# Substitutions in a minibinder against a zinc ribbon protein

The surface covered by the binder belonged to a zinc ribbon domain-containing protein from Paracoccaceae, of which the sequence below may be a single domain. It spanned helices, strands and loops, and it mixed aromatic, aliphatic and charged side chains.

Target sequence: MTDREHLYICEECGQRIYPGDKFQPAGECAFCPEHAATLADILDFWERDIADETDMACWSEWFGNIEDARAHVENLCARIANAGAEFKPLEEA

Starting binder, 63 residues: PSEKRREKVKEIVRRLAPAILRVFGGFLSPPDIQIVIRHRLRKRGYDLSHREVFEILKEVLSQ

Modelled complex:
């Protein structure tokens, strides 16, 4: 389609990002839509840690009680819904 | 762990940490940021502890 040089490379996979492509802006860098930064890894960690009934769980090192840890998980869920919608077309420079 | 390897890790963190903060508006807590950075470094072949990542992140984000 385009024969122009790319404007960005995805920080995760190195995929070239050309004018007209959607991307997640990230300061001087970019992520392609497949590798957009997400809160999913953070959510997965805390969900597993909170469910761990052993003394191996670390949520209590960071939160004062389990209700605060659960509230953090709820906040992450809400933010994941918002973060997944933030793609922009890359304009020609 | 060579100085060259640590500088490569620091360079990666310098690029990724501000980008992650800009995506999420700076609302991540310190352990959240460490988790994301550590996972991304692991994908690039760098297996660092939470403490090691925290120290590098603190260096990169210092004012």
């Amino acid at each position: 389609m385009t024969d122009r040089e790319h404007l960005y490379i995805c920080e995760e996979c190195g995929q070239r990002i050309y004018p007209g492509d959607k991307f997640q802006p990230a300061g001087e860098c970019a992520f392609c839509p497949e590798h957009a930064a997400t809160l999913a890894d953070i959510l997965d960690f805390w969900e597993r840690d909170i469910a761990d009934e052993t003394d191996m769980a670390c949520w209590s090192e960071w939160f004062g009680n389990i209700e605060d840890a659960r509230a953090h998980v709820e906040n992450l869920c809400a933010r994941i819904a918002n973060a997944g919608a933030e793609f922009k077309p890359l304009e020609e420079a | 762990p060579s100085e060259k390897r640590r500088e490569k890790v620091k360079e990666i963190v310098r690029r990724l940490a501000p980008a992650i903060l800009r995506v999420f508006g700076g609302f991540l807590s310190p352990p959240d940021i460490q988790i994301v950075i550590r996972h991304r470094l692991r994908k690039r072949g760098y297996d660092l502890s939470h403490r090691e990542v925290f120290e590098i992140l603190k260096e990169v984000l210092s004012q």

All structures and binding effects described here came from prediction rather than experiment. A script chose the substitutions, all in the binder, and each mutant was built on and compared with the baseline, the best design up to that point. The starting binder had no reliable placement on the target.

## Mutant 1

The pair p.Leu16Tyr/p.Phe27Gln left predicted binding essentially unchanged. It put a phenol ring in helix 1 and exchanged an aromatic loop residue for a polar amide. Neither design docked convincingly, so no contacts could be compared, and the starting binder remained the baseline.

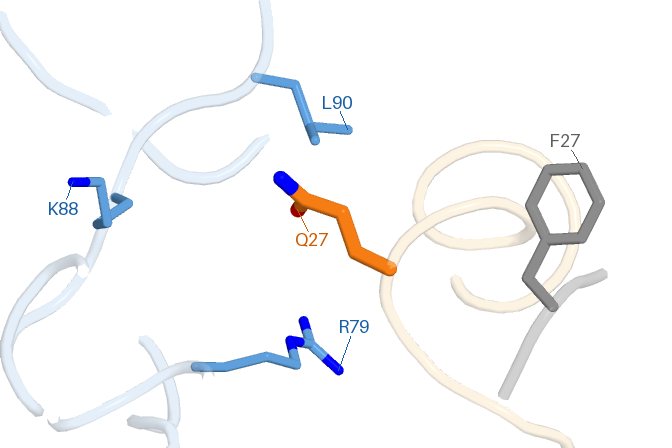
The p.Phe27Gln substitution near target Arg79, Lys88 and Leu90, with the old binder superposed on the new model, the old side chain gray, the new one orange and target residues blue. Only one of the repeated predictions is pictured each time, with dashes for its possible hydrogen bonds; some don't hold up in repeat predictions, and the text doesn't count them.

## Mutant 2

The calculation disfavored p.Arg15Asn/p.Asp32Ser/p.Ile35Val, which was dropped. Helix 1 lost a positive charge, while helix 2 lost a negative charge and some hydrophobic bulk. With the binder's position still uncertain, no contact could explain the result.

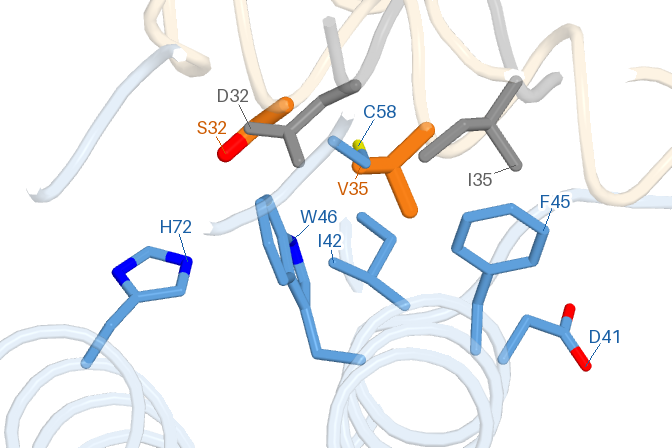
The p.Ile35Val and p.Asp32Ser substitutions near target Phe45, Trp46, Cys58 and His72.

## Mutant 3

With p.Leu28Asn/p.Arg40Glu/p.Arg44Ile, predicted binding was weaker, and the baseline stood. A loop leucine became polar, and two helix 2 arginines gave way to an acid and a hydrophobe. Losing positive charge could be costly against an acidic target, but no trustworthy complex supported that inference.

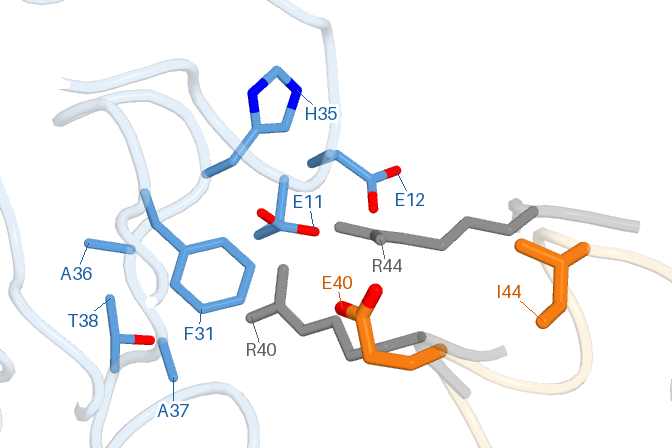
The p.Arg40Glu and p.Arg44Ile substitutions near target Glu11, Glu12, Phe31 and His35.

## Mutant 4

The combination p.Val23Pro/p.Pro31Tyr/p.Arg40Asn ranked lower and was discarded. It introduced proline, which lacks a backbone hydrogen-bond donor, into helix 1, and removed a proline and a charge from helix 2. The docking remained unresolved, as did the cause of the decline.

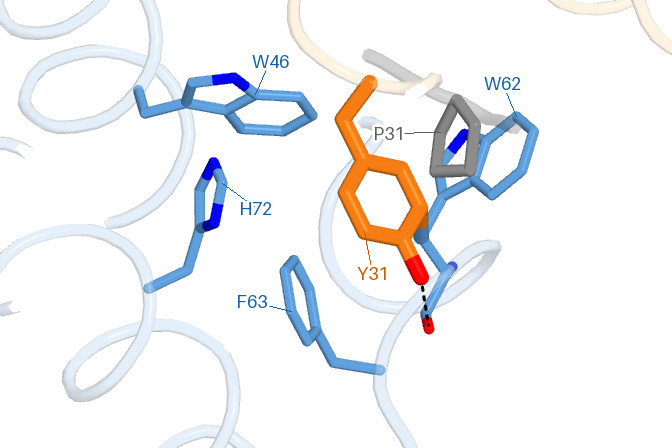
The p.Pro31Tyr substitution near target Trp46, Trp62, Phe63 and His72.

## Mutant 5

On its own, p.Ala19Ile was predicted to diminish binding and was not kept. A methyl group in helix 1 became a larger, β-branched side chain. Crowding or poorer helix formation might have been responsible, though neither design offered dependable contacts.

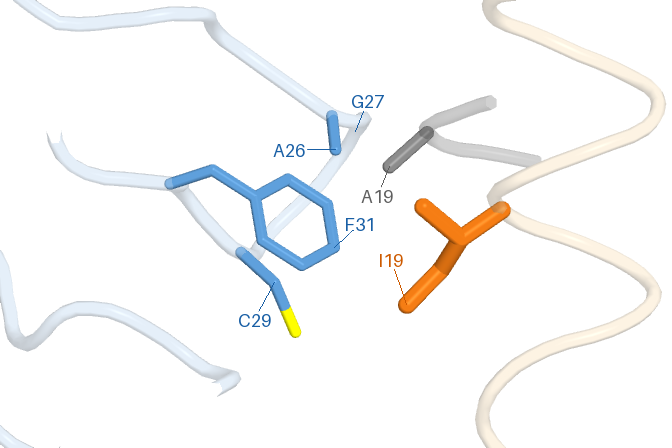
The p.Ala19Ile substitution near target Ala26, Gly27, Cys29 and Phe31.

## Mutant 6

The pair p.Arg22Ser/p.Phe54Lys brought a large predicted gain and became the baseline. The binder now settled into a defined position. Its Ser22, in helix 1, lay against target Ala26, while Lys54, in helix 3, hydrogen-bonded to the backbone of target Glu61 and rested on Trp62.

Serine plausibly fitted where arginine was too long, and lysine combined a hydrocarbon stem for the tryptophan with a donor that phenylalanine lacked. Their separate contributions were not tested.

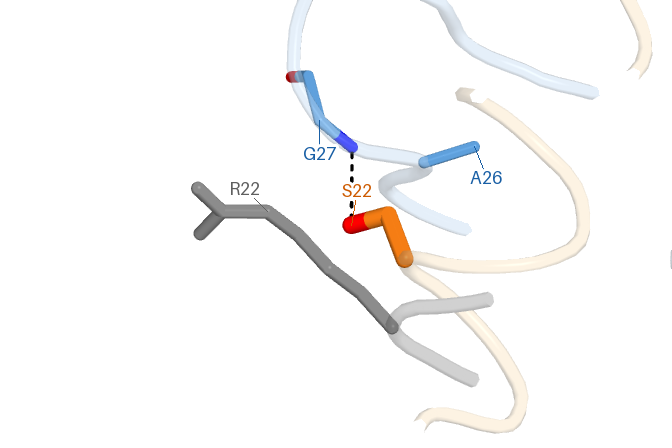
The p.Arg22Ser substitution beside target Ala26 and Gly27.

## Mutant 7

Predicted binding was far weaker with p.Arg15Glu/p.Ile35Trp/p.His39Ile, so mutant 6 was retained. In the baseline, binder Arg15 formed a salt bridge with target Glu11. In helix 2, Ile35 nestled among target Phe45, Trp46, Asp49 and Cys58, and His39 leaned on Phe45.

The mutant had no credible binding mode. Charge repulsion at position 15, crowding at 35 or altered packing at 39 could each have contributed.

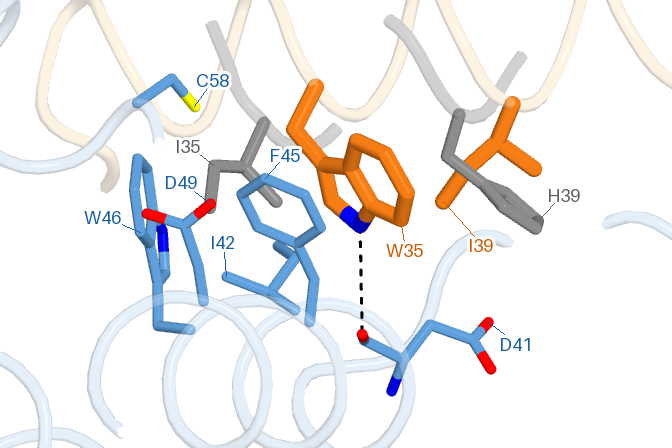
The p.Ile35Trp and p.His39Ile substitutions near target Phe45, Trp46, Asp49 and Cys58.

## Mutant 8

The pair p.Ile35His/p.Lys54Arg was disfavored by the calculation and set aside. Binder His35 still met target Phe45, Trp46 and Asp49, but no longer Cys58. Arg54 formed a salt bridge with target Glu61 in place of lysine's backbone hydrogen bond and Trp62 contact.

Elsewhere, binder Leu16 and Ala19 gained contacts with target Glu12 and Glu11, respectively. Binder Gln34 lost its hydrogen bond to target Trp62, and Arg38 and His50 parted from target Met56. The new interactions apparently did not repay these losses.

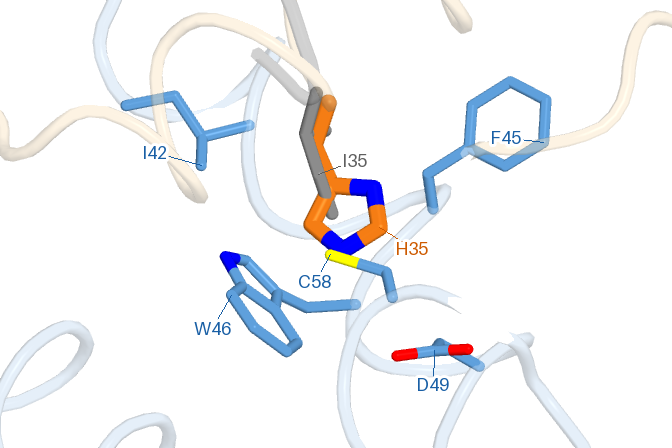
The p.Ile35His substitution among target Ile42, Phe45, Trp46, Asp49 and Cys58.

## Mutant 9

The loop substitution p.Ser29His ranked lower and was not carried forward. Serine had only grazed target His72, whereas histidine lay against it. However, binder His50 lost contact with target Met56 and Ala57, suggesting that the larger residue shifted the binder at a cost elsewhere.

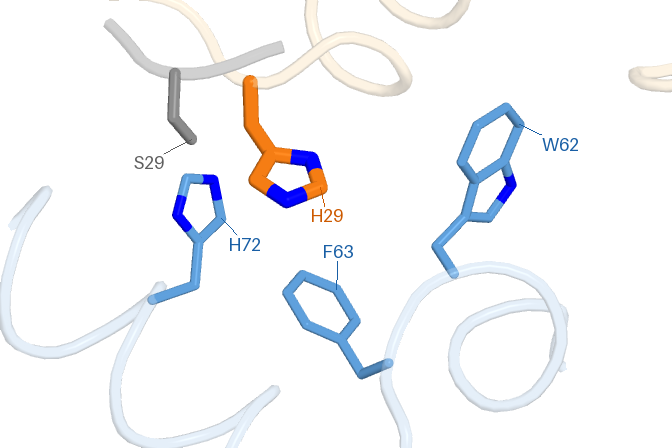
The p.Ser29His substitution near target Trp62, Phe63 and His72.

## Mutant 10

The helix 1 substitution p.Arg15Lys was predicted to boost binding, giving a new baseline. Lysine preserved arginine's packing and salt bridge with target Glu11 and also reached target Cys29. The slimmer side chain may have fitted this setting better while supplying the same charge.

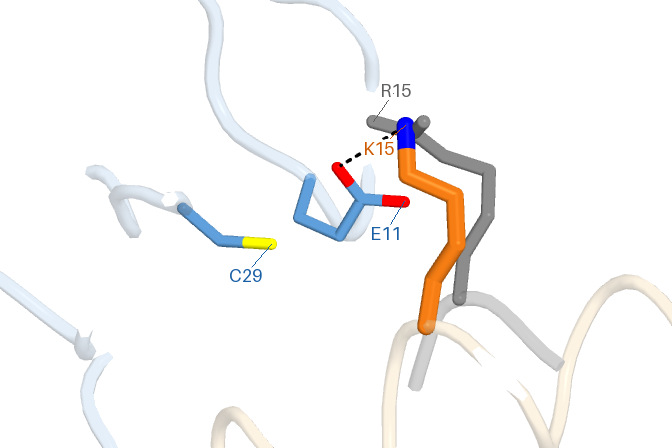
The p.Arg15Lys substitution beside target Glu11 and Cys29.

## Mutant 11

A large predicted loss followed p.Lys15Arg/p.Arg40Val, and mutant 10 stayed the baseline. Binder Lys15 had engaged target Glu11 and Cys29. Arg40, in helix 2, had formed a salt bridge with target Glu12, lain against Phe31 and hydrogen-bonded to the His35 backbone.

The mutant could no longer be placed reliably. Because it differed from the well-placed mutant 6 only by Val40, that change was traceable to position 40, probably because valine offered neither charge nor a side-chain donor.

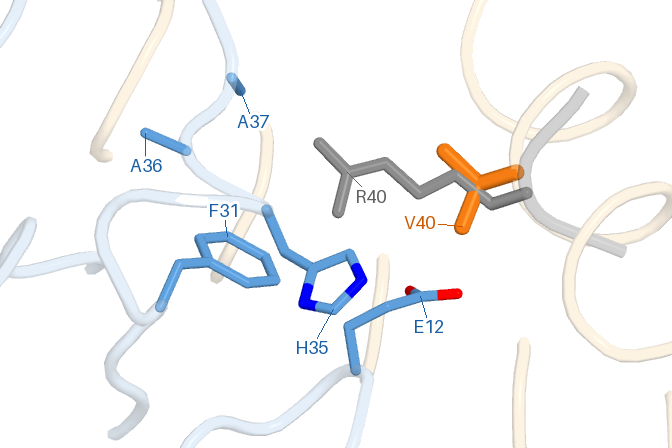
The p.Arg40Val substitution near target Glu12, Phe31 and His35, with the mutant superposed on the baseline's model.

## Mutant 12

The set p.Ser22Asp/p.Asp32Lys/p.Val36Trp ranked far lower and was rejected. Binder Ser22 had touched target Ala26 and hydrogen-bonded to the Gly27 backbone. In helix 2, Asp32 had hydrogen-bonded to target Trp46 and His72, and Val36 had fitted against Ile42 and Phe45.

No dependable complex remained. Lysine could not accept hydrogen bonds as aspartate did, tryptophan may have been too bulky, and a new charge at position 22 may have been unwelcome, but these effects were inseparable.

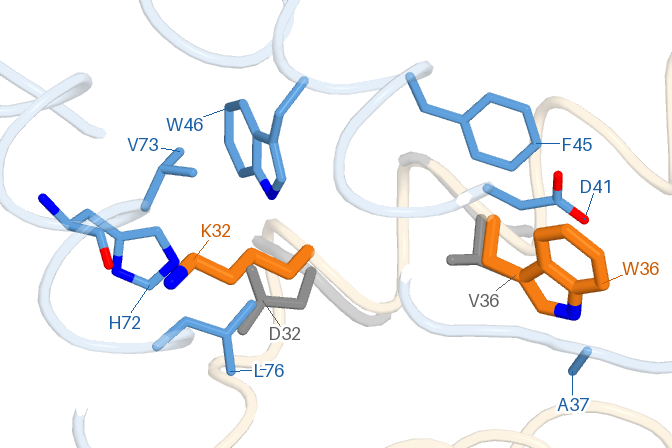
The p.Asp32Lys and p.Val36Trp substitutions near target Phe45, Trp46 and His72, with the mutant superposed on the baseline's model.

## Mutant 13

The calculation strongly disfavored p.Phe24Val/p.Ile35Thr/p.Arg51Leu, leaving the baseline unchanged. Binder Phe24, in helix 1, had contacted target Ala37, Thr38, Leu39, Ile42 and Phe87. Ile35 had occupied the patch around target Phe45 and Trp46, while Arg51, in helix 3, only brushed target Glu61.

The mutant's placement was uncertain. Shrinking two well-packed hydrophobic residues offered a likely explanation, although no substitution was isolated.

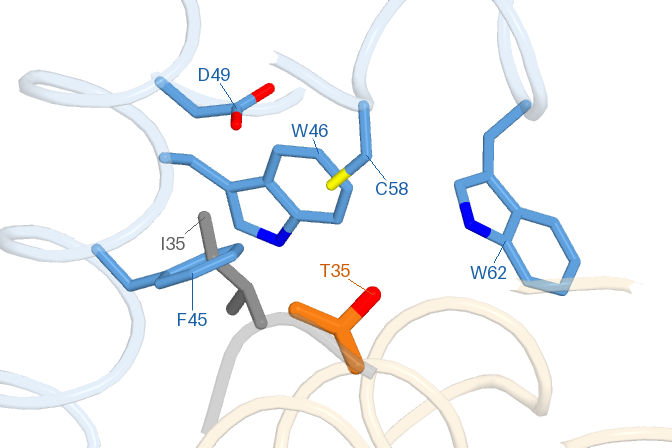
The p.Ile35Thr substitution near target Phe45, Trp46, Asp49, Cys58 and Trp62.

## Mutant 14

Predicted binding was stronger with p.Lys15Arg/p.Gly26Asp/p.Phe27Leu, which became the baseline. Binder Arg15 kept lysine's contacts with target Glu11 and Cys29, so reaching Cys29 was not unique to lysine. In the loop, Gly26 had lacked a steady partner, and Asp26 made only glancing contact with target Arg79.

Leu27 retained the backbone hydrogen bond and packing with target Arg79, but exchanged phenylalanine's contacts with Ile80, Ala83 and Ala85 for Leu39. Since this mutant differed from mutant 6 only in the loop, the gain seemed to arise there, through a better leucine fit, charge attraction or both.

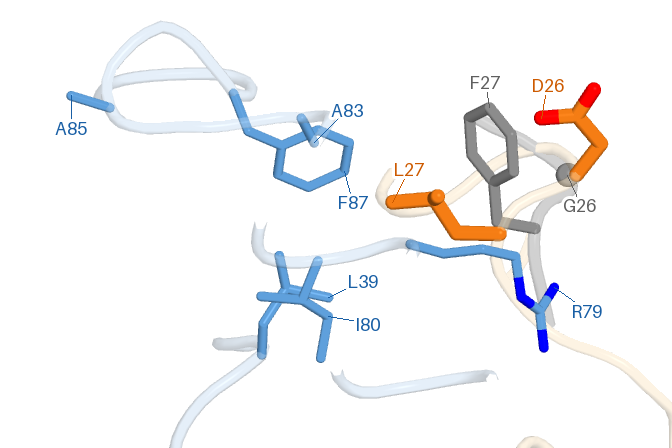
The p.Phe27Leu and p.Gly26Asp substitutions near target Leu39, Arg79, Ile80 and Ala83.

## Mutant 15

The set p.Gln34Pro/p.Arg51Met/p.Lys54Met was predicted to diminish binding greatly and was not adopted. In helix 2, binder Pro34 still touched target Trp62 but lost glutamine's hydrogen bond to it and its Cys58 contact. Met51 touched target Glu61 without arginine's salt bridge, and Met54 touched Trp62 without lysine's bond to the Glu61 backbone.

Binder Pro31 gained contact with target Phe63, as did Arg44 with Glu12, while His50 traded target Ala57 for Glu61. Packing alone apparently could not replace the polar interactions, and proline may also have strained the helix.

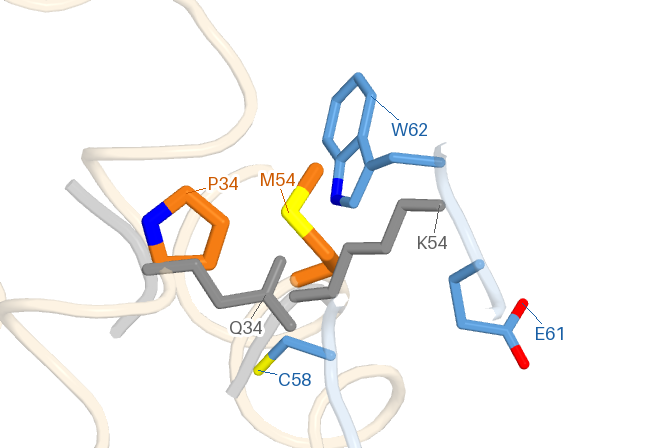
The p.Gln34Pro and p.Lys54Met substitutions beside target Cys58, Glu61 and Trp62.

## Mutant 16

With p.Ala19Leu/p.Val23Ala/p.Arg40Thr came a large predicted loss, and the baseline held. In helix 1, binder Ala19 had sat against target Ala26, Cys29 and Phe31, and Val23 against Gln24 and Ala26. Arg40 had bonded to target Glu12 and the His35 backbone.

The mutant lacked a well-defined placement. The result agreed with mutants 5 and 11, in which enlarging Ala19 or replacing Arg40 was unfavorable, but could not be divided among the substitutions.

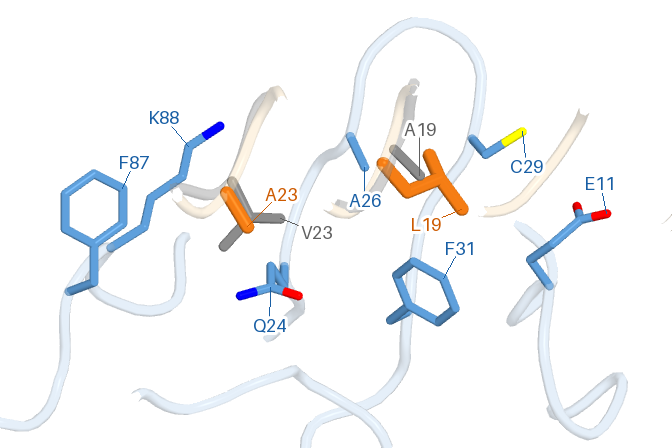
The p.Ala19Leu and p.Val23Ala substitutions near target Gln24, Ala26, Cys29 and Phe31.

## The resulting design

Mutant 14 was the best overall, ranking far above the start with a confidently predicted interface. Its net changes were p.Arg22Ser/p.Gly26Asp/p.Phe27Leu/p.Phe54Lys.

Final binder: PSEKRREKVKEIVRRLAPAILSVFGDLLSPPDIQIVIRHRLRKRGYDLSHREVKEILKEVLSQ

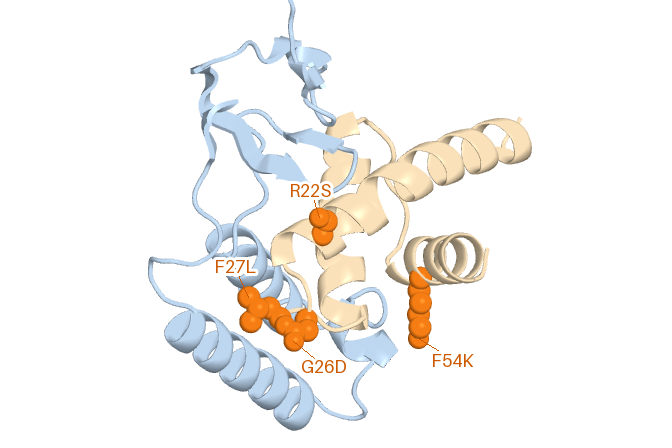
The whole final complex, with the target pale blue, the binder pale orange and side chains that differ from the start as orange spheres.

## What the target wanted from a binder

The predictions favored a hydrophobic center, with binder Phe24 against target Leu39, Ile42 and Phe87, Ile35 against Phe45 and Trp46, and Val36 against Ile42. Near target Ala26 they favored small residues, binder Ala19 and Ser22. In the loop, Asp26 with Leu27 was preferred beside target Arg79.

Around this center, they favored positive charges facing the target's glutamates: binder Arg15 or Lys15 at Glu11, Arg40 and Arg44 at Glu12, and Arg51 and Lys54 at Glu61. Binder Asp32 hydrogen-bonded to target Trp46 and His72, and Gln34 to Trp62.

The clearest things to avoid, by these predictions, were added bulk at binder positions 19 and 29 and loss of Arg40. Mutants that replaced Ile35 or stripped polar groups from positions 34, 51 and 54 also ranked lower, although that evidence came only from combined substitutions.